The target is the His-Xaa-Ser system protein HxsD from Vibrio.

Target sequence: MDVNTSPLSFDAKIYSKDALLKASYDLAKYAVFSISMKGSDLLVSIELSSPSTNYHQLCNEFRTVVNDHELRLTIDQQTRAIKETIISAALSEAGVE

Starting nanobody, numbered sequentially along the chain: QVQLQESGGGLVQAGGSLRLSCAASGSIDDFYRMGWYRQAPGKQRELVAVIGGAGISYADSVKGRFTISRDNAKNTVYLQMDSLRPEDTAVYYCNARDFLGGPQEYWGQGTQVTVSS

Computed backbone of the complex, before any changes:
Amino acid sequence: MDVNTSPLSFDAKIYSKDALLKASYDLAKYAVFSISMKGSDLLVSIELSSPSTNYHQLCNEFRTVVNDHELRLTIDQQTRAIKETIISAALSEAGVE
Amino acid sequence: QVQLQESGGGLVQAGGSLRLSCAASGSIDDFYRMGWYRQAPGKQRELVAVIGGAGISYADSVKGRFTISRDNAKNTVYLQMDSLRPEDTAVYYCNARDFLGGPQEYWGQGTQVTVSS
């Protein structure tokens, strides 16, 4: 059974390879994801592990999970900066004021 | 049929701690995503924390105070809640996602957390 269709395309200037890899790992039970590059696009080919899986719905879920990972990366960077700010403020209050 | 059972809720003073547990039952081996949501009276249900195979994320309001973790052998997810505030008062719901031919989502019945000042 041919469960492959056209690959998903992601603009490499907007989407990170790391987010695509993490989304592929989260959903690996349901499909094999193959990431490649064509020009400025990251392409994701999806090969379903079961013929009962709805390809369109999995593609939509993959896009959702990719966006979740892009948001998580931003949140992690912001959290680190906040912790550093709090530590700096605490040190200033304890010894330099 | 998959069932999620929360435990560990209760009454606690502000500044205190609670640990919530969510145990999965049924025939499903693994979920690709599990998490915690909460709903205060008169408010919409909001995401608190989520854990999947590739990472963890938190709502801004709980970062640095709450920690989500998973014991894969037991299909159990924990939410360690520290430095609790009255604003954390809500019913906490466990959530899990699977994908069997389409999106599948499971919810627990909820556990009450009440933080007194």
């Amino acid at each position: 059974m041919d469960v492959n269709t056209s690959p998903l395309s992601f603009d490499a200037k907007i989407y990170s390879k790391d987010a695509l890899l993490k989304a592929s790992y989260d959903l690996a039970k349901y499909a094999v994801f193959s990431i490649s590059m064509k020009g400025s696009d990251l392409l994701v080919s999806i090969e379903l592990s079961s013929p009962s899986t709805n390809y369109h719905q999995l593609c939509n879920e993959f896009r959702t999970v990719v966006n979740d990972h892009e948001l998580r990366l931003t949140i992690d960077q912001q959290t680190r900066a906040i912790k550093e700010t709090i530590i700096s403020a605490a040190l200033s209050e304890a010894g330099v004021e | 049929q998959v069932q999620l059972q929360e435990s560990g809720g209760g009454l606690v003073q502000a500044g205190g701690s609670l640990r919530l547990s969510c145990a999965a039952s049924g025939s499903i081996d693994d979920f690709y995503r599990m998490g915690w949501y909460r709903q205060a009276p008169g408010k919409q249900r909001e995401l608190v924390a989520v854990i999947g195979g590739a990472g963890i994320s938190y709502a801004d309001s709980v970062k640095g105070r709450f920690t989500i973790s998973r014991d894969n052998a037991k299909n159990t997810v924990y939410l360690q809640m520290d430095s609790l505030r009255p604003e954390d008062t809500a019913v906490y719901y466990c959530n899990a996602r699977d994908f069997l031919g389409g999106p599948q989502e499971y919810w627990g019945q909820g556990t009450q957390v009440t933080v007194s000042s």

Every structure and every effect on binding described here comes from computation, not measurement.

## Two positions in CDR2

What does Ala54Ser/Ser57Asp do for the starting nanobody? It is predicted to strengthen binding. The start has no reliable placement on the target, whereas this variant settles against its helices. Binder Ser54 rests against target Lys22 and hydrogen-bonds to target Asp26, both through its backbone and through a hydroxyl that alanine lacks. Binder Asp57 only grazes target Lys22, His69 and Arg72. Serine has the clearer contacts, but the changes share the credit, and both enter the template, the best design so far.

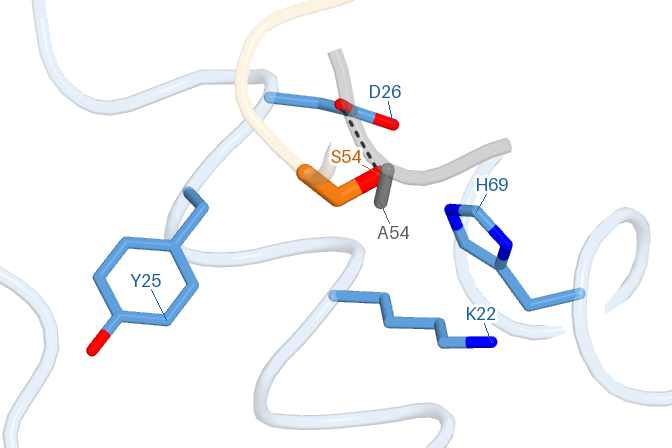
Ala54Ser near target Lys22, Tyr25, Asp26 and His69, with the old side chain gray, the new one orange and target residues blue. Each close-up shows one of several predicted models, with close polar atoms joined by dashes; only those that persist from model to model count as bonds in the text.

## Branched side chains at 54 and 100

How does the template take Ser54Val/Leu100Ile? The modelled interface deteriorates sharply, leaving no dependable pose. Valine has no hydroxyl to offer target Asp26, while binder Leu100, in CDR3, only brushes target Tyr30 to begin with. The serine is therefore the likelier loss, and the template keeps it.

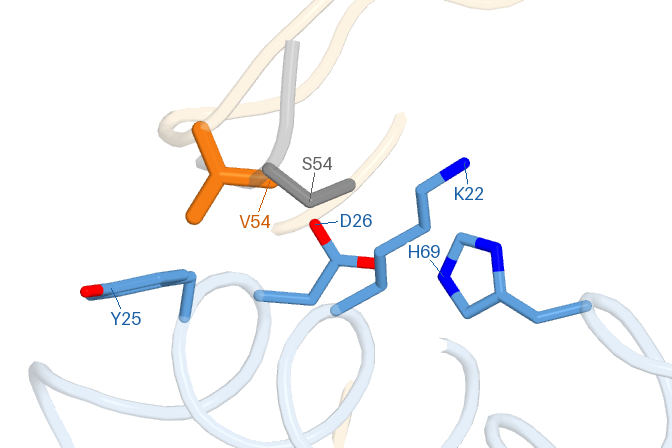
Ser54Val laid onto the template's pose, beside target Lys22, Tyr25, Asp26 and His69.

## An amide and a glycine

What if binder position 54 stays polar, as in Ser54Asn/Asp57Gly? This variant is predicted to bind far more weakly, and its placement is uncertain. Asparagine can donate hydrogen bonds, but may be too large to meet target Asp26 as serine does. Glycine also removes a negative charge near target Lys22 and Arg72 and could loosen CDR2.

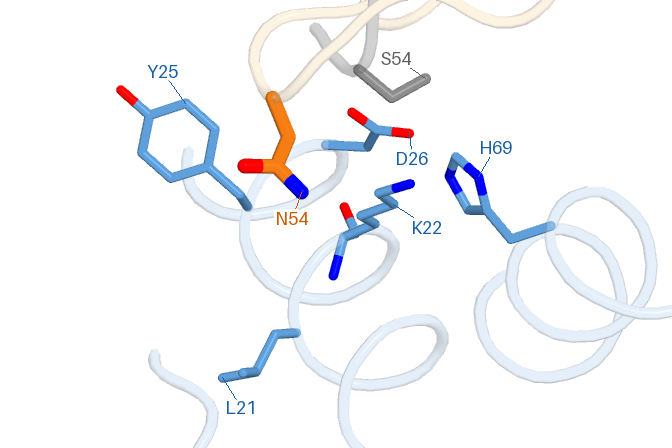
Ser54Asn with target Leu21, Lys22, Tyr25, Asp26 and His69.

## Lysines in two loops

What comes of Ser54Lys/Pro103Lys? The pair is predicted to weaken binding greatly, with no trustworthy pose. Lysine at 54 could in principle pair with target Asp26, but it is long and would neighbour target Lys22. Binder Pro103, which lies against target Gln57 and may stiffen CDR3, goes too. Every replacement of Ser54 has had a companion change, so the case for serine remains an inference.

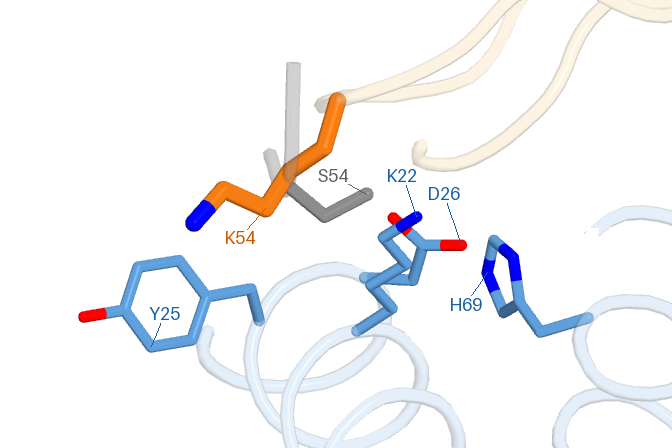
Ser54Lys with target Lys22, Tyr25, Asp26 and His69.

## Side chains for two glycines

How does Gly52Val/Gly101Arg fare? The modelled interface deteriorates badly, and the nanobody loses its defined position. In the template, binder Gly52 just reaches target Asp26, and binder Gly101 just reaches target Gln57. Such faint contacts explain little, though valine would bring a branched, nonpolar group next to an acid.

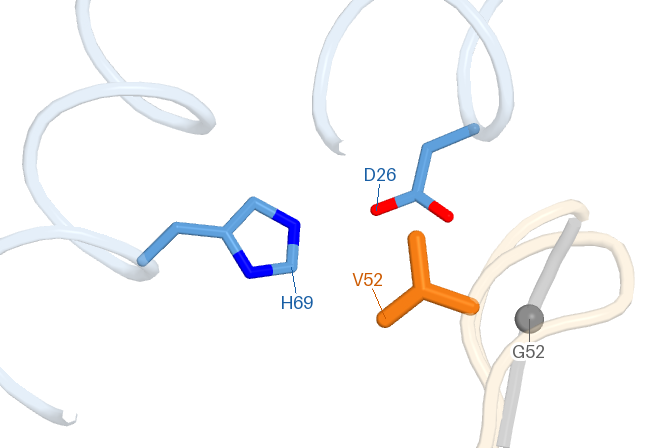
Gly52Val laid onto the template's pose, near target Asp26 and His69.

## Aliphatic residues at 32 and 52

And if that valine comes with a CDR1 change, in Tyr32Leu/Gly52Val? Binding is again predicted to weaken greatly, without a credible pose. Binder Tyr32 lies against target Asp26, Leu27, Tyr30, Glu61 and Val65, and hydrogen-bonds to Glu61. Leucine offers neither the flat ring nor the hydroxyl. Still, Val52 appears in both of these setbacks, so the tyrosine's share is unclear.

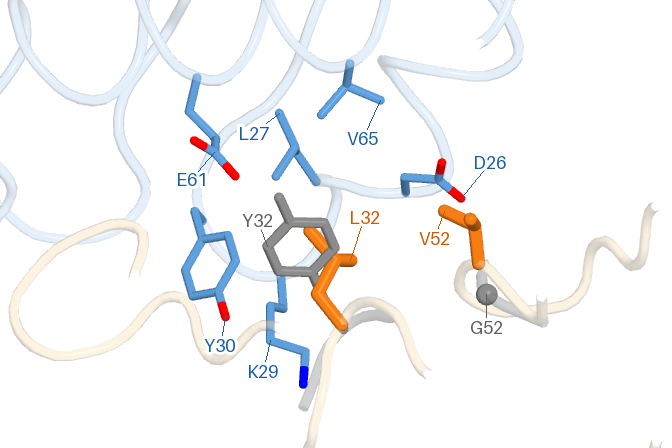
Tyr32Leu/Gly52Val laid onto the template's pose, with target Asp26, Leu27, Lys29, Tyr30, Glu61 and Val65.

## Neighbours in CDR1

What follows from Asp30Ser/Phe31Tyr? The variant is predicted to bind much more weakly, and no placement is convincing. Binder Asp30 and Phe31 both skim target Lys29, and Asp30 also skims target Tyr30. Losing a negative charge near the lysine may matter, but these light contacts do not account for so large an effect.

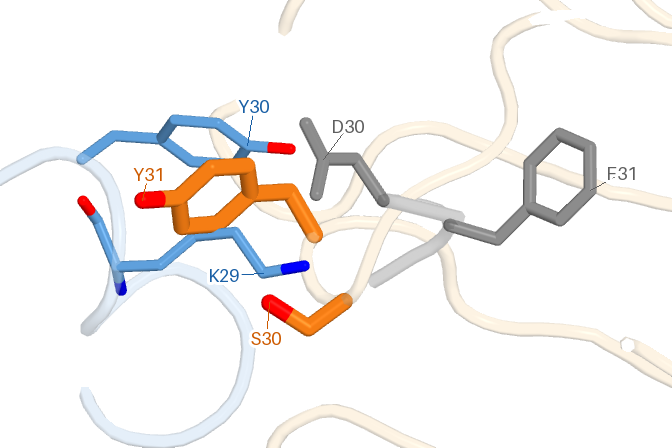
Asp30Ser/Phe31Tyr laid onto the template's pose, beside target Lys29 and Tyr30.

## Changes across CDR2 and CDR3

Where does Gly52Arg/Phe99Ile/Leu100Thr lead? The modelled interface improves. Binder Arg52 lies along target Asp26 and forms salt bridges with it and with target Asp68, at the price of approaching the like charge of target Arg72. Binder Ile99 keeps phenylalanine's backbone hydrogen bond to target Tyr30 and its packing with Tyr30, Leu58 and Glu61, but gives up Thr53 and Gln57. Binder Thr100, like leucine, only brushes Tyr30.

Nearby, binder Asp57 gains packing and a salt bridge with target Arg72, while binder Arg33 loses its bridge to Asp68 and binder Leu47 leaves Arg72. Better charge pairing plausibly drives the gain, though no change is isolated. All three join the template.

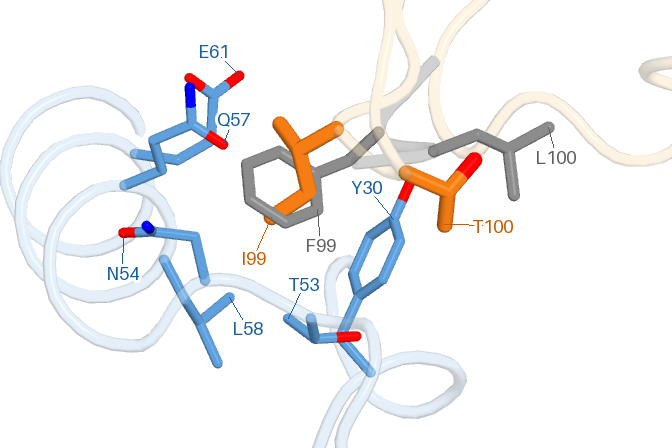
Phe99Ile/Leu100Thr with target Tyr30, Thr53, Asn54, Gln57, Leu58 and Glu61.

## Around target Glu61

What is the effect of Tyr32Ser/Arg97Gln? It is predicted to weaken binding severely, and the pose becomes unreliable. Target Glu61 takes a hydrogen bond from binder Tyr32 and a salt bridge from binder Arg97, and this variant alters both partners. Serine is probably too short to stand in for tyrosine, and glutamine carries no charge.

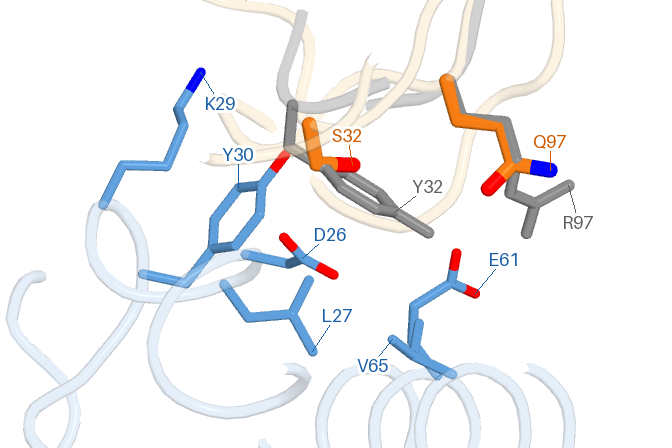
Tyr32Ser/Arg97Gln laid onto the template's pose, with target Asp26, Leu27, Lys29, Tyr30, Glu61 and Val65.

## Around target Tyr30

What happens with Tyr32Phe/Asp98Ser/Thr100Val? The variant is predicted to bind more weakly, although it retains a pose. Binder Phe32 still meets target Leu27, Tyr30 and Glu61, but loses Asp26, Val65 and the hydrogen bond to Glu61. Binder Ser98 gives up aspartate's salt bridge to target Lys29 and hydrogen bond to Tyr30, while Val100 stays as peripheral as threonine. Backbone hydrogen bonds also rearrange, with binder Ile99 losing its bond to Tyr30. The missing polar links are the likely cost.

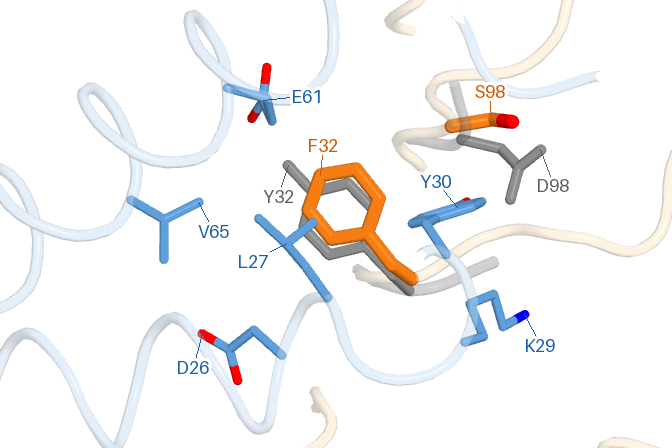
Tyr32Phe/Asp98Ser with target Asp26, Leu27, Lys29, Tyr30, Glu61 and Val65.

## Phenylalanine with methionine

How does the same phenylalanine do in Tyr32Phe/Arg52Met? The modelled interface deteriorates steeply, with no secure placement. Methionine is long and flexible like arginine, but cannot form salt bridges with target Asp26 and Asp68. Since the previous Phe32 variant holds its pose, the comparison suggests that the charge at binder position 52 matters.

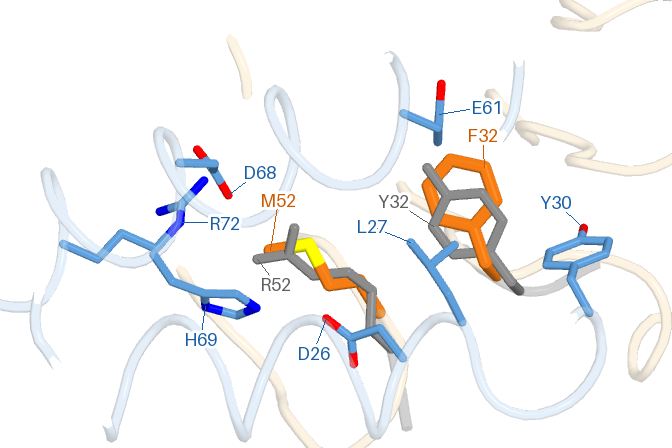
Tyr32Phe/Arg52Met laid onto the template's pose, with target Asp26, Leu27, Tyr30, Glu61, Asp68, His69 and Arg72.

## Larger rings and a reversed charge

What does Asp30Lys/Tyr32Trp/Gly53Phe bring? It is predicted to weaken binding greatly, despite some new packing. Binder Phe53 lies against target Tyr25 and Asp26, keeping glycine's backbone hydrogen bond to Asp26. Binder Trp32 covers much of the tyrosine's patch but loses the hydrogen bond to target Glu61. Binder Lys30 puts a positive charge near target Lys29, and its backbone bond moves from that residue to Tyr30. Binder Arg52 also loses its bridge to Asp26, and Ile99 its backbone bond to Tyr30. Added bulk apparently does not repay these polar losses.

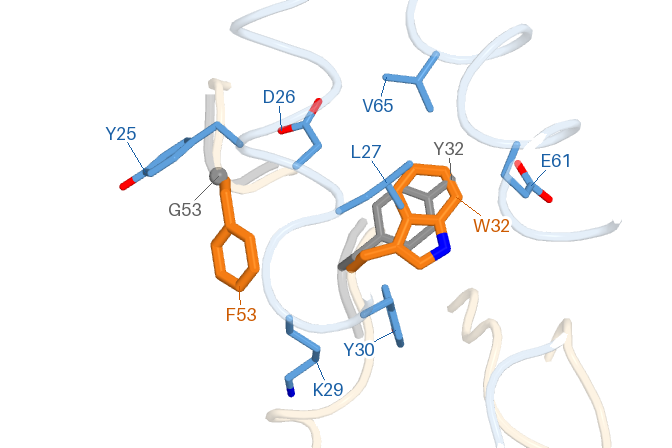
Tyr32Trp/Gly53Phe with target Tyr25, Asp26, Leu27, Lys29, Tyr30, Glu61 and Val65.

## Positions 53 and 102

What about Gly53Arg/Gly102Ile? This variant is predicted to bind more tightly. Binder Arg53 keeps the backbone hydrogen bond to target Asp26 and adds packing against target Tyr25. Position 102 makes no lasting target contact before or after, so any effect there is probably indirect.

Elsewhere, binder Tyr58 gains a backbone hydrogen bond to target Arg72, binder Asp30 settles against Lys29, and binder Arg97 against Glu61. Binder Tyr32 leaves Asp26, and Arg52, now bridging only Asp68, escapes the like charge of Arg72. Phe53 reaches Tyr25 too, so that contact alone guarantees nothing, and the wider adjustment may matter. Both changes pass into the template.

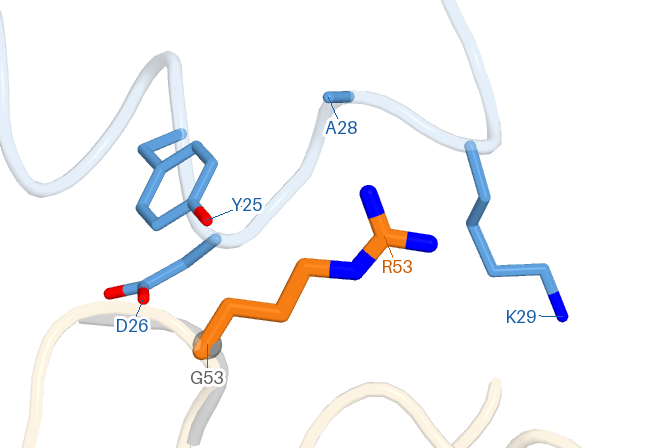
Gly53Arg with target Tyr25, Asp26, Ala28 and Lys29.

## A pair of asparagines

How does the template respond to Tyr32Asn/Arg52Asn? Binding is predicted to weaken drastically, and no pose can be trusted. Asparagine is polar, but probably too small to cover target Leu27, Tyr30 and Val65 as binder Tyr32 does. At binder position 52 it lacks arginine's reach and charge for target Asp68.

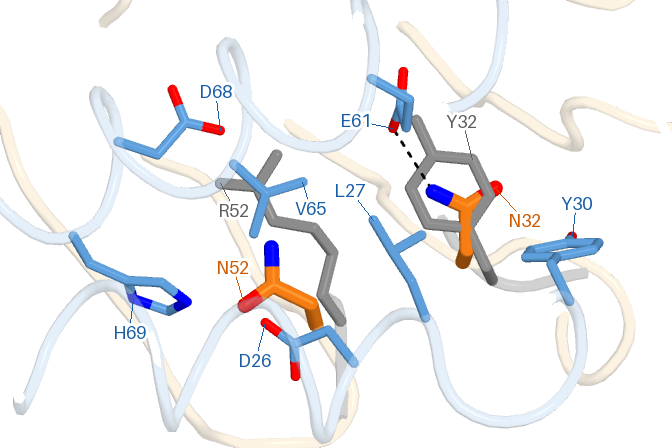
Tyr32Asn/Arg52Asn laid onto the template's pose, with target Asp26, Leu27, Tyr30, Glu61, Val65, Asp68 and His69.

## The charged pair in CDR3

What results from Arg97Ser/Asp98Glu? The modelled interface deteriorates. Binder Ser97 loses arginine's packing and salt bridge with target Glu61. Binder Glu98 keeps the negative charge, yet loses the bridge to target Lys29 and the hydrogen bond to Tyr30, suggesting that length matters as well. Further along CDR3, Gly101 gains a backbone hydrogen bond with target Asn54, and Ile102 and Pro103 meet target Gln57. These additions seem not to compensate, especially as binder Tyr32 leaves Val65 and Ile99 leaves Leu58.

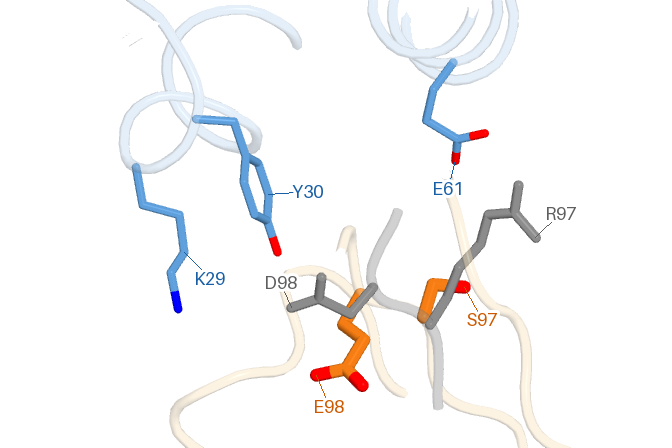
Arg97Ser/Asp98Glu with target Lys29, Tyr30 and Glu61.

## Positions 52, 58 and 98

What does Arg52Tyr/Tyr58Val/Asp98Leu do? The variant is predicted to bind far more weakly, in a shifted pose. Binder Tyr52 touches target Asp26, Val65 and His69, but makes a hydrogen bond to Asp68 in place of the salt bridge, which passes to binder Arg33. Binder Val58 loses the backbone bond to target Arg72, and Leu98 loses hold of target Lys29 and Tyr30. With binder Asp30 also releasing Lys29 and Tyr32 leaving Tyr30, the damage looks widely spread, and the template stands.

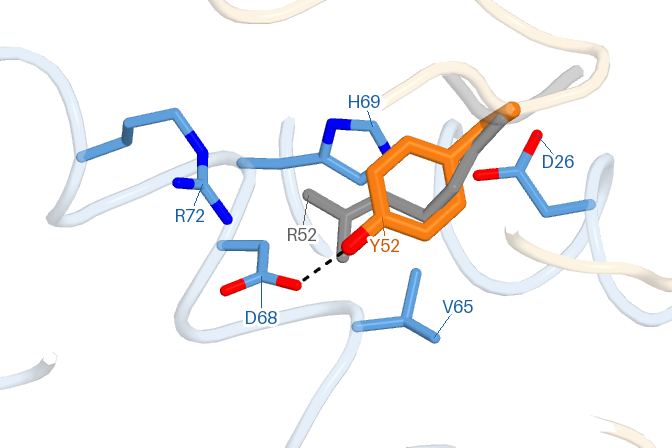
Arg52Tyr, with the old binder laid onto the new pose, beside target Asp26, Val65, Asp68, His69 and Arg72.

## What the predictions favor

The best design carries Gly52Arg/Gly53Arg/Ala54Ser/Ser57Asp/Phe99Ile/Leu100Thr/Gly102Ile. It is predicted to bind far more tightly than the start, with moderate confidence in the modelled interface.

Final sequence: QVQLQESGGGLVQAGGSLRLSCAASGSIDDFYRMGWYRQAPGKQRELVAVIRRSGIDYADSVKGRFTISRDNAKNTVYLQMDSLRPEDTAVYYCNARDITGIPQEYWGQGTQVTVSS

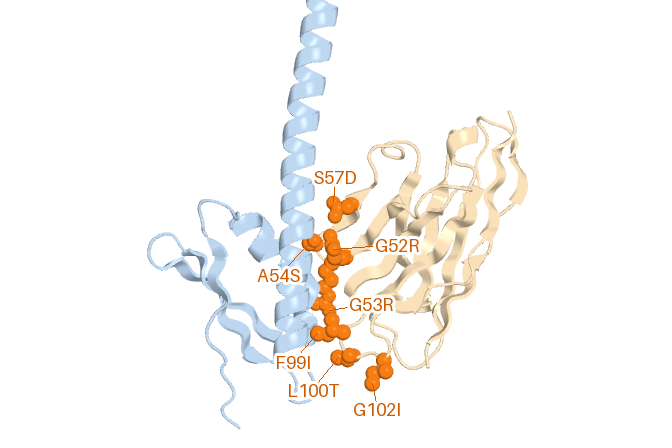
The whole final complex, with the target pale blue, the binder pale orange and side chains that differ from the start as orange spheres.

The predictions favor a binder that covers a small hydrophobic patch and pairs with the charges around it, though every comparison involves several changes at once. At the centre, binder position 32 suits tyrosine, whose ring lies against target Leu27, Tyr30 and Val65 while its hydroxyl reaches Glu61. Hydrophobic Ile99 sits alongside, against target Tyr30 and Leu58.

In CDR2, the favored side chains are a long positive one at 52 for target Asp68, a small hydrogen-bond donor at 54 for Asp26, arginine at 53 against Tyr25, and aspartate at 57 beside Arg72. Binder Arg97 answers target Glu61, while the short acids Asp30 and Asp98 answer target Lys29.

The changes to avoid are replacing Tyr32, even with another aromatic, enlarging Ser54, removing the charge at 30, 52, 97 or 98, and trading these polar links for extra packing.